Client: The target is a CdiI immunity protein domain-containing protein from Oceanospirillales: MIIEEPLGRILDIYCDVNSLDLVNNISENLKGYDEVKLKQQLRDAIENDSISTKSYEIVTGEEYESQEDLKAWFVELWEIIFKTKYSDKL

The starting nanobody, numbered sequentially along its chain, is: QVQLVETGGGLVQAGGSLRLSCVASGGTFRINSMGWFRQAPGKERDFVAGITERYGSTYYQDSVKGRFTISRDNAKNTVYLQMNSLKPEDTAVYYCKARVSDPDDPYKRYNVWGRGTLVTVSS

Consultant: All the structures and binding effects we discuss are computed predictions, not measurements.

Client: Is the nanobody variant with S57A and R99T predicted to strengthen or weaken binding?

Consultant: It is predicted to weaken it greatly, with no reliable pose. In the starting design, S57 in CDR2 hydrogen-bonds to the target's E79 and Y86 backbone, while R99 in CDR3 forms a salt bridge with target E76. The changes remove a hydroxyl and a positive charge together, so their effects cannot be separated.

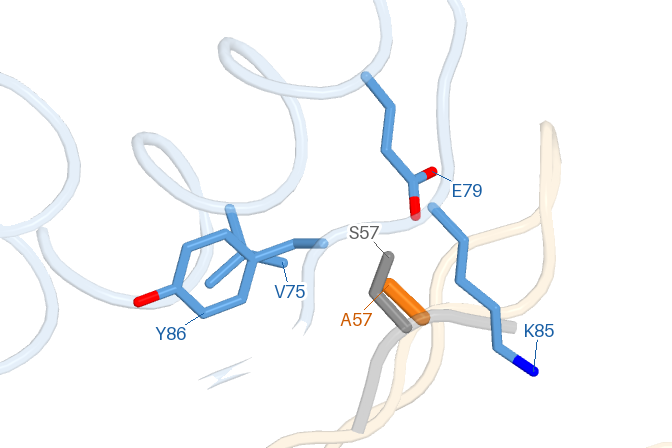
S57A beside target V75, E79, K85 and Y86, with the old side chain gray, the new one orange and target residues blue. Here and below, any dashes link polar atoms that lie close in one sampled model; the description keeps to bonds found in a majority of the models.

Client: Characterise the binding outcome of N32L.

Consultant: Predicted binding is impaired. Either residue at this CDR1 position only grazes target E76, but the neighbouring binder residue S33 loses its hydrogen bond and packing there, and binder R99 leaves target W73. The cost therefore seems indirect.

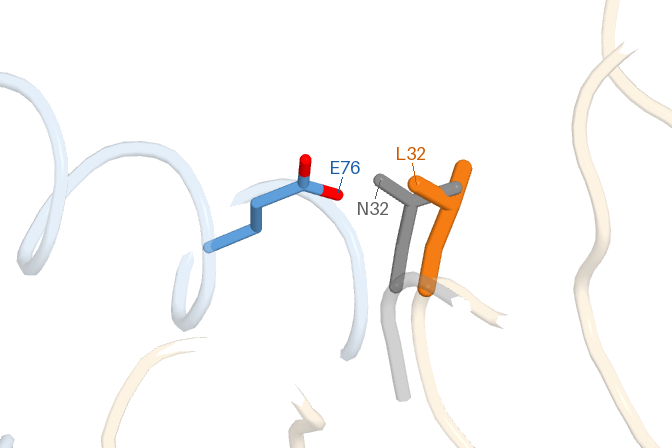
N32L beside target E76.

Client: How would G56I change the binder's engagement with the target?

Consultant: It sharply weakens predicted engagement, and the model cannot place the binder with confidence. G56 in CDR2 lies just within reach of target E79 and K85. A bulky, branched side chain may crowd this spot or distort the loop.

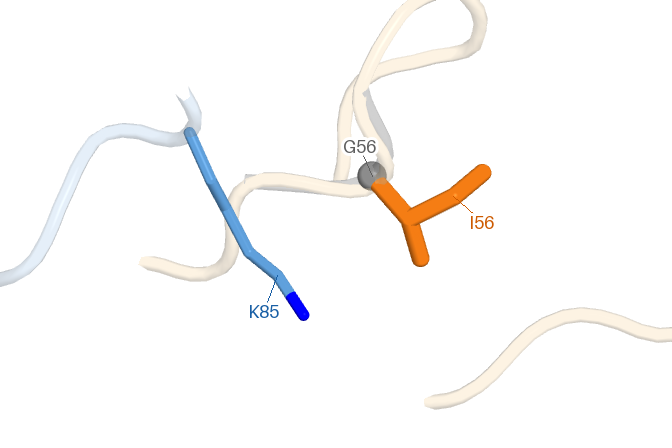
G56I beside target K85.

Client: Is Y55D predicted to strengthen or weaken binding?

Consultant: To weaken it greatly, leaving no dependable pose. The binder's Y55, in CDR2, lies against target E79, K83, T84 and K85. Aspartate gives up that broad ring surface and brings a negative charge near E79, and either could matter.

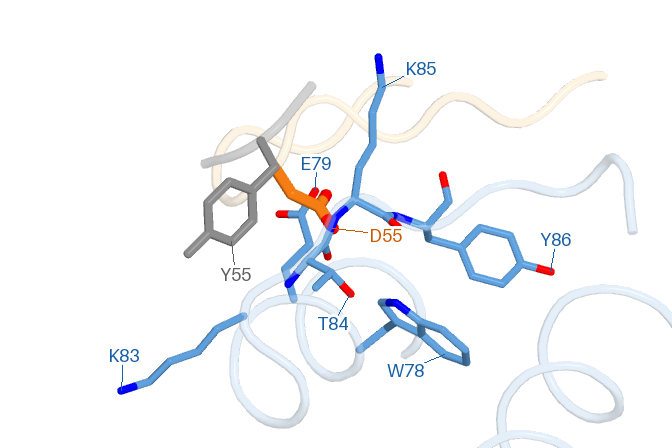
Y55D laid onto the earlier pose, beside target E79, K83, T84 and K85.

Client: Characterise the outcome of Y55S.

Consultant: Predicted binding is severely impaired, again without a settled pose. Serine is neutral and keeps a hydroxyl, yet is too short to cover the same target patch. That suggests the missing ring is a problem regardless of charge.

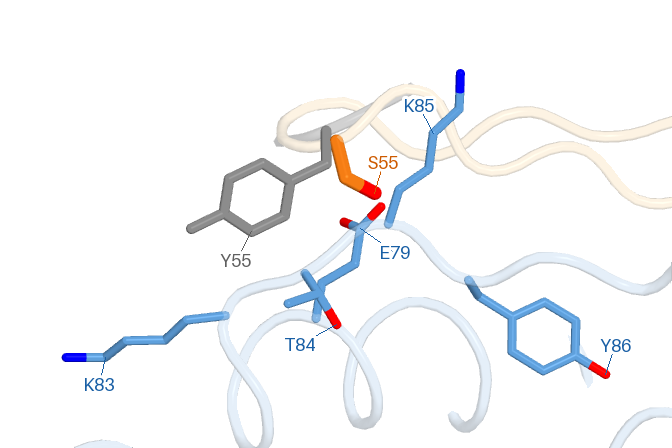
Y55S laid onto the earlier pose, beside target E79, K83, T84 and K85.

Client: How would G56W with Y59I change engagement?

Consultant: The pair greatly weakens predicted engagement, and no credible complex emerges. Tryptophan adds bulk where isoleucine was already poorly tolerated. Y59I removes a CDR2 ring that rests on the target helix at K71, A72 and V75. Either change could be responsible.

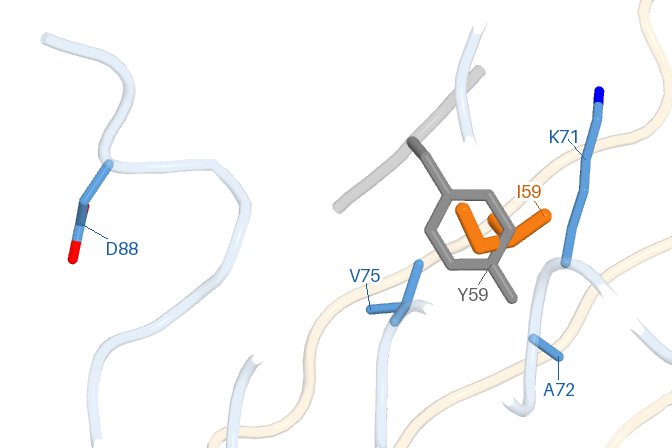
Y59I beside target K71, A72 and V75.

Client: Is M34W predicted to strengthen or weaken binding?

Consultant: To strengthen it, so this variant replaces the starting design as the current lead. Neither side chain at this CDR1 position makes lasting contact with the target. Binder T52 gains packing on target E76, while binder R54 and Y59 lose packing on target E79 and A72 respectively. Those shifts do not clearly explain the gain.

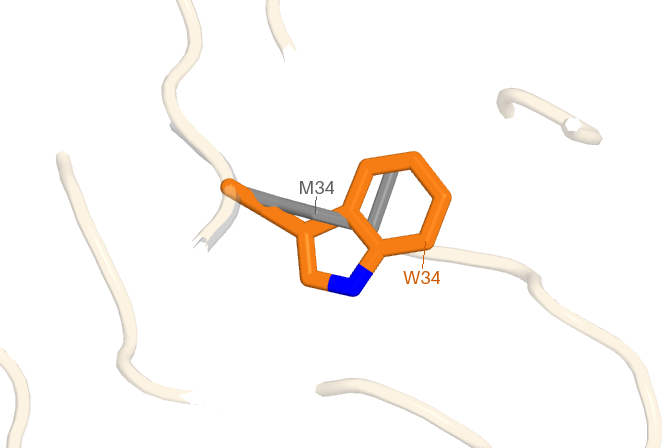
M34W, with no target residue close enough to be drawn.

Client: Characterise the outcome of R54L, K97R and Y107K together.

Consultant: Predicted binding is severely impaired, with no trustworthy pose. In the current lead, CDR2's R54 only brushes the target. In CDR3, K97 pairs with target D69, and Y107 rests on target L20 and D21. Arginine preserves the charge at 97, so losing the ring or R54's charge may matter more, but nothing is isolated.

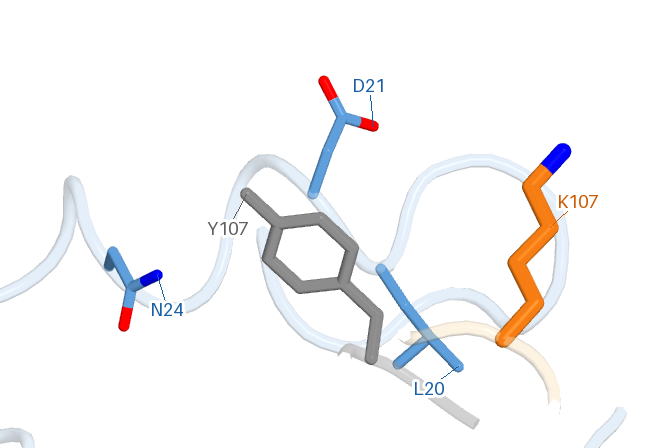
Y107K laid onto the earlier pose, beside target L20, D21 and N24.

Client: How would N32F, K108R and N111D change engagement?

Consultant: They weaken predicted engagement greatly, and the binder's placement becomes uncertain. Its N32 hardly touches the target and its K108 has no stable contact, but N111 in CDR3 hydrogen-bonds to target D69. Aspartate would put like charges face to face, a plausible cause, though the other changes may contribute.

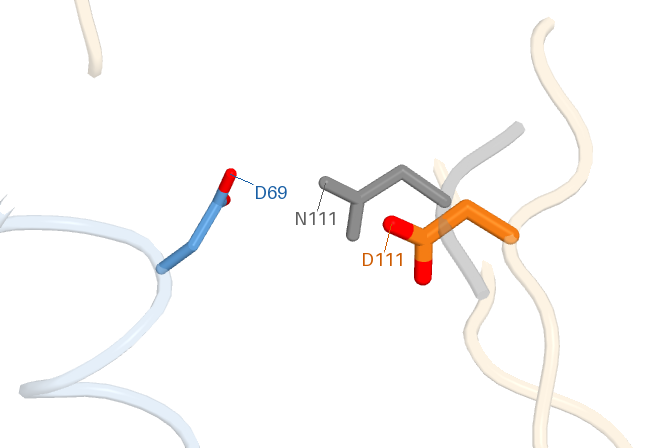
N111D beside target D69.

Client: Is the variant with T52S, R109K and N111F predicted to strengthen or weaken binding?

Consultant: To weaken it. In CDR2, S52 keeps the hydrogen bond to target E79 but loses threonine's packing on V75, E76 and E79. In CDR3, K109 keeps the salt bridge to target E76 but loses W73, and F111 merely leans on target D69 where asparagine made a hydrogen bond. Binder R54 gains contacts, apparently too little to compensate.

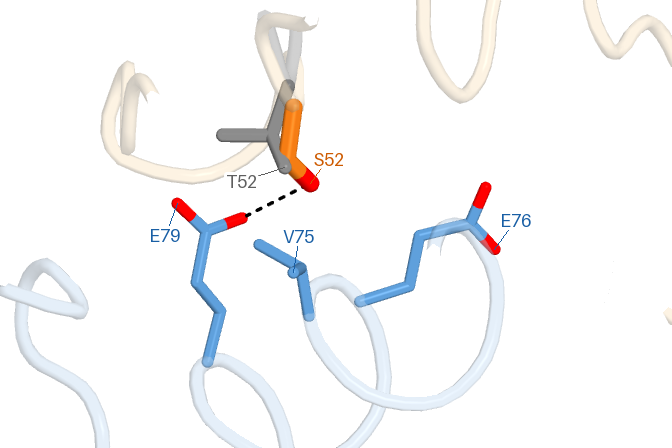
T52S beside target V75, E76 and E79.

Client: Characterise the outcome of N111L.

Consultant: Predicted binding is severely impaired, with no convincing pose. Leucine is close to asparagine in size but cannot donate a side-chain hydrogen bond to target D69, which suggests that bond matters. Why the variant containing F111 kept its pose is unclear.

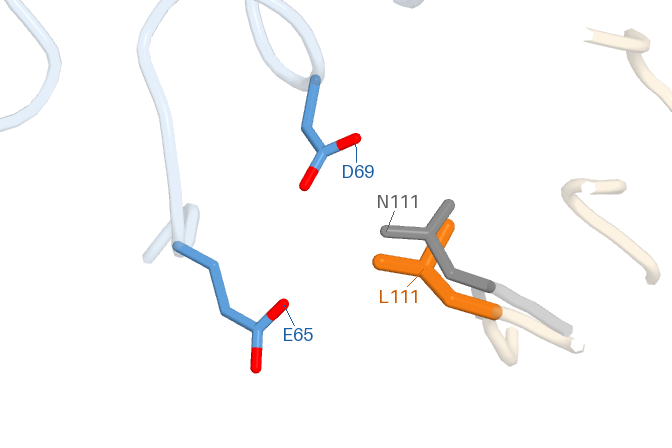
N111L beside target E65 and D69.

Client: How would G56A with Y59W change engagement?

Consultant: They strengthen predicted engagement, and both join M34W in the current lead. Binder A56, like glycine, just skims target E79 and K85. Binder W59 covers target A72 as well as the K71 and V75 that tyrosine reached, while binder Y107 shifts from target D21 toward V23. The larger ring plausibly suits this helix surface, although neither change is tested alone.

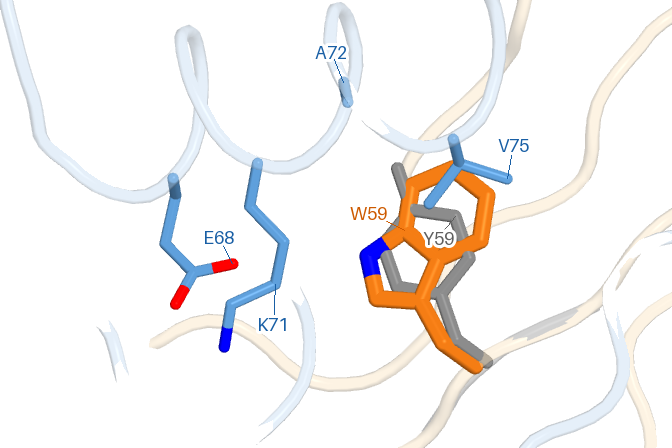
Y59W beside target E68, K71, A72 and V75.

Client: Is Y55Q with S57N predicted to strengthen or weaken binding?

Consultant: To weaken it greatly, with no reliable pose. Glutamine lacks the ring that covers target E79 and K83 through K85. Asparagine can hydrogen-bond, but is longer than serine and may not fit between target E79 and Y86. Either loss could suffice.

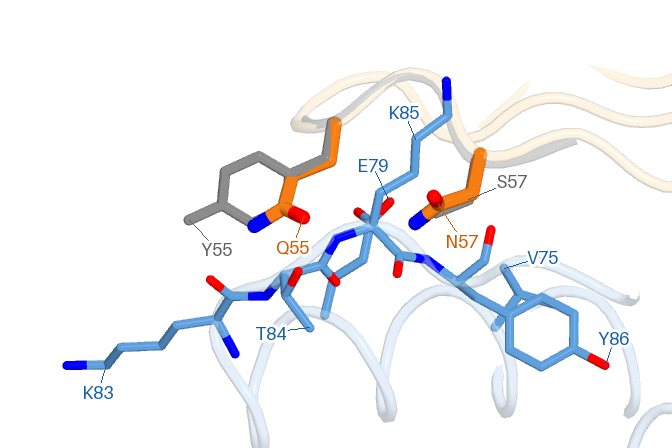
Y55Q and S57N laid onto the earlier pose, beside target E79, K83, T84, K85 and Y86.

Client: Characterise the outcome of N32L, T52A and A56G together.

Consultant: Predicted binding is impaired. Binder A52 loses threonine's packing and its hydrogen bond to target E79, though the backbones of binder G56 and R54 now bond to that glutamate. Binder Y107 loses target V23 and N24. L32 still only grazes target E76, but N32L was unfavourable alone and may be costly here too.

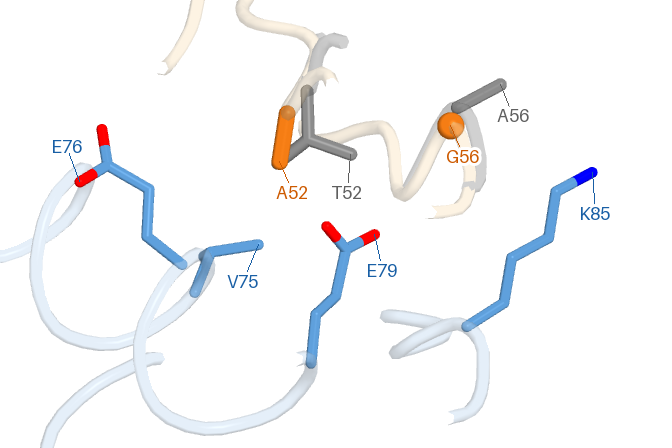
T52A and A56G beside target V75, E76, E79 and K85.

Client: How would Y55K with Y107V change engagement?

Consultant: They greatly weaken predicted engagement. Binder K55 touches the same target residues as tyrosine, though perhaps less snugly. The clearer loss is at binder position 107: tyrosine spans target L20, V23, N24, W73 and I80 and hydrogen-bonds to N24, whereas valine reaches only L20. That shrinkage probably contributes.

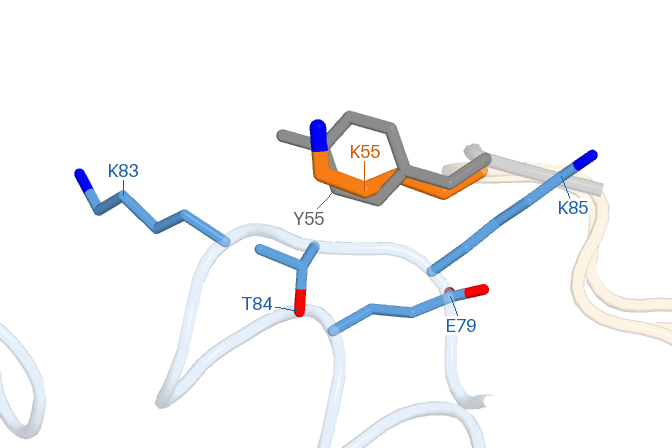
Y55K beside target E79, K83, T84 and K85.

Client: Is the variant with S33R, Y55I and Y107E predicted to strengthen or weaken binding?

Consultant: To weaken it greatly. Binder R33 gains salt bridges to target D69 and E76, but binder R109 loses its own to E76. I55 retains tyrosine's contact partners. E107 bonds to the backbone of target L20, yet abandons most of the ring's mainly hydrophobic patch and sits near the like charge of target D21. The new salt bridges apparently cannot offset the losses.

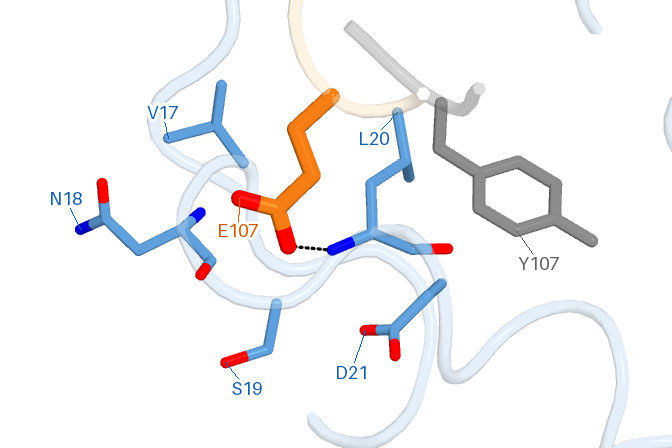
Y107E beside target S19, L20 and D21, with the old binder laid onto the new pose.

Client: Characterise the outcome of S57A alone.

Consultant: Predicted binding is severely impaired. Alanine still touches target Y86, but the position's hydrogen bonds to E79 and the Y86 backbone all disappear. With just a hydroxyl removed, this is strong evidence that the group helps anchor CDR2.

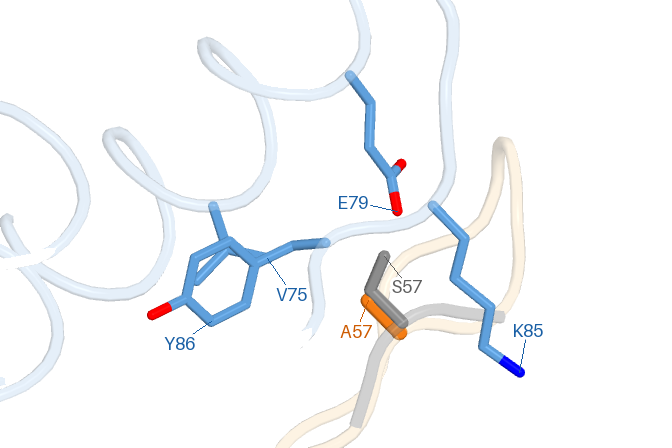
S57A beside target V75, E79, K85 and Y86.

Client: How would S57T, W59Y and Y107H change engagement?

Consultant: They sharply weaken predicted engagement, leaving the pose unresolved. Threonine keeps the hydroxyl, but its extra methyl may crowd target E79 and Y86. Tyrosine at 59 was workable earlier, while histidine offers a smaller, more polar ring to the target patch around L20. No single change can be blamed.

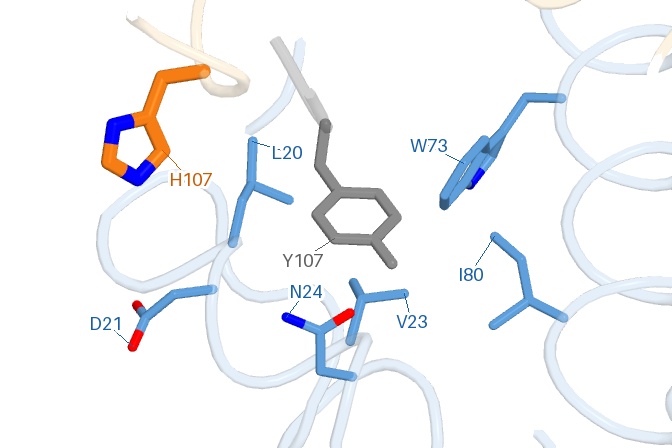
Y107H laid onto the earlier pose, beside target L20, V23, N24, W73 and I80.

Client: Is the variant with T52A, A56G and P103D predicted to strengthen or weaken binding?

Consultant: To strengthen it, making this the current lead. As before, binder A52 gives up its hydrogen bond to target E79, the G56 and R54 backbones gain theirs, and binder Y107 loses target V23 and N24. Binder R99 also regains packing on target E76. Position 103 in CDR3 makes no lasting contact as proline or aspartate. The earlier variant with T52A and A56G had N32L instead of P103D, so keeping N32, adding D103 or both accounts for the difference.

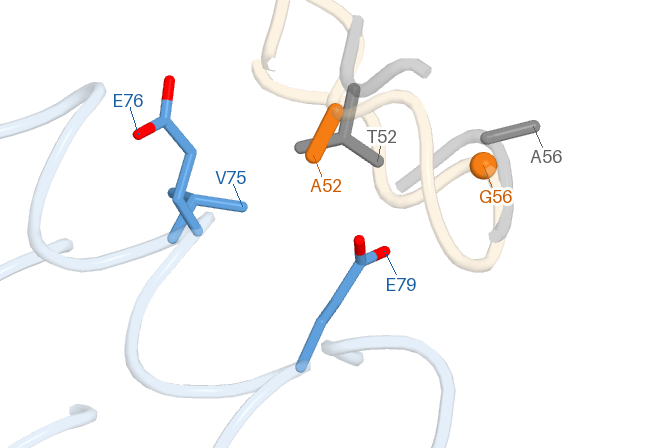
T52A and A56G beside target V75, E76 and E79.

Client: Which design is best overall?

Consultant: That last variant, which carries M34W, T52A, Y59W and P103D relative to the start. Its predicted binding is far better than the starting design's, and its interface is modelled with confidence. Its sequence is: QVQLVETGGGLVQAGGSLRLSCVASGGTFRINSWGWFRQAPGKERDFVAGIAERYGSTWYQDSVKGRFTISRDNAKNTVYLQMNSLKPEDTAVYYCKARVSDDDDPYKRYNVWGRGTLVTVSS

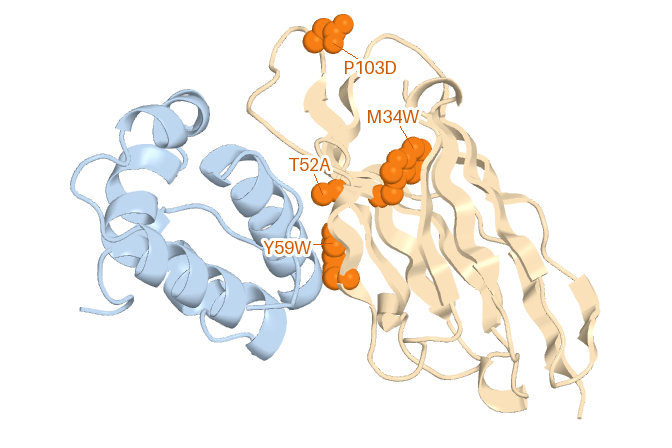
The final complex, with the target pale blue, the binder pale orange and side chains that differ from the start as orange spheres.

Client: What does this target want from a binder?

Consultant: The predictions favour hydrogen-bond donors and positive charges facing its acidic residues. Target E79 is held by the binder's CDR2 backbone from 54 to 57 and by the S57 hydroxyl. Target E76 takes binder S33, R99 and R109, and target D69 takes binder K97 and N111.

They also favour broad aromatic side chains around that polar centre: binder Y55 on target K83 through K85, W59 on K71, A72 and V75, and Y107 near L20. The framework's F37 and F47 rest on target E68. Tryptophan at binder position 34 helps without steady contact, and threonine at 52 is dispensable in the final combination.

On the binder, the predictions argue against anything larger than alanine at 56, replacing S57 or Y55, and leucine at 32 or 111. Smaller or charged residues at 107 and an acid facing target D69 also look unfavourable, although those appear only alongside other changes.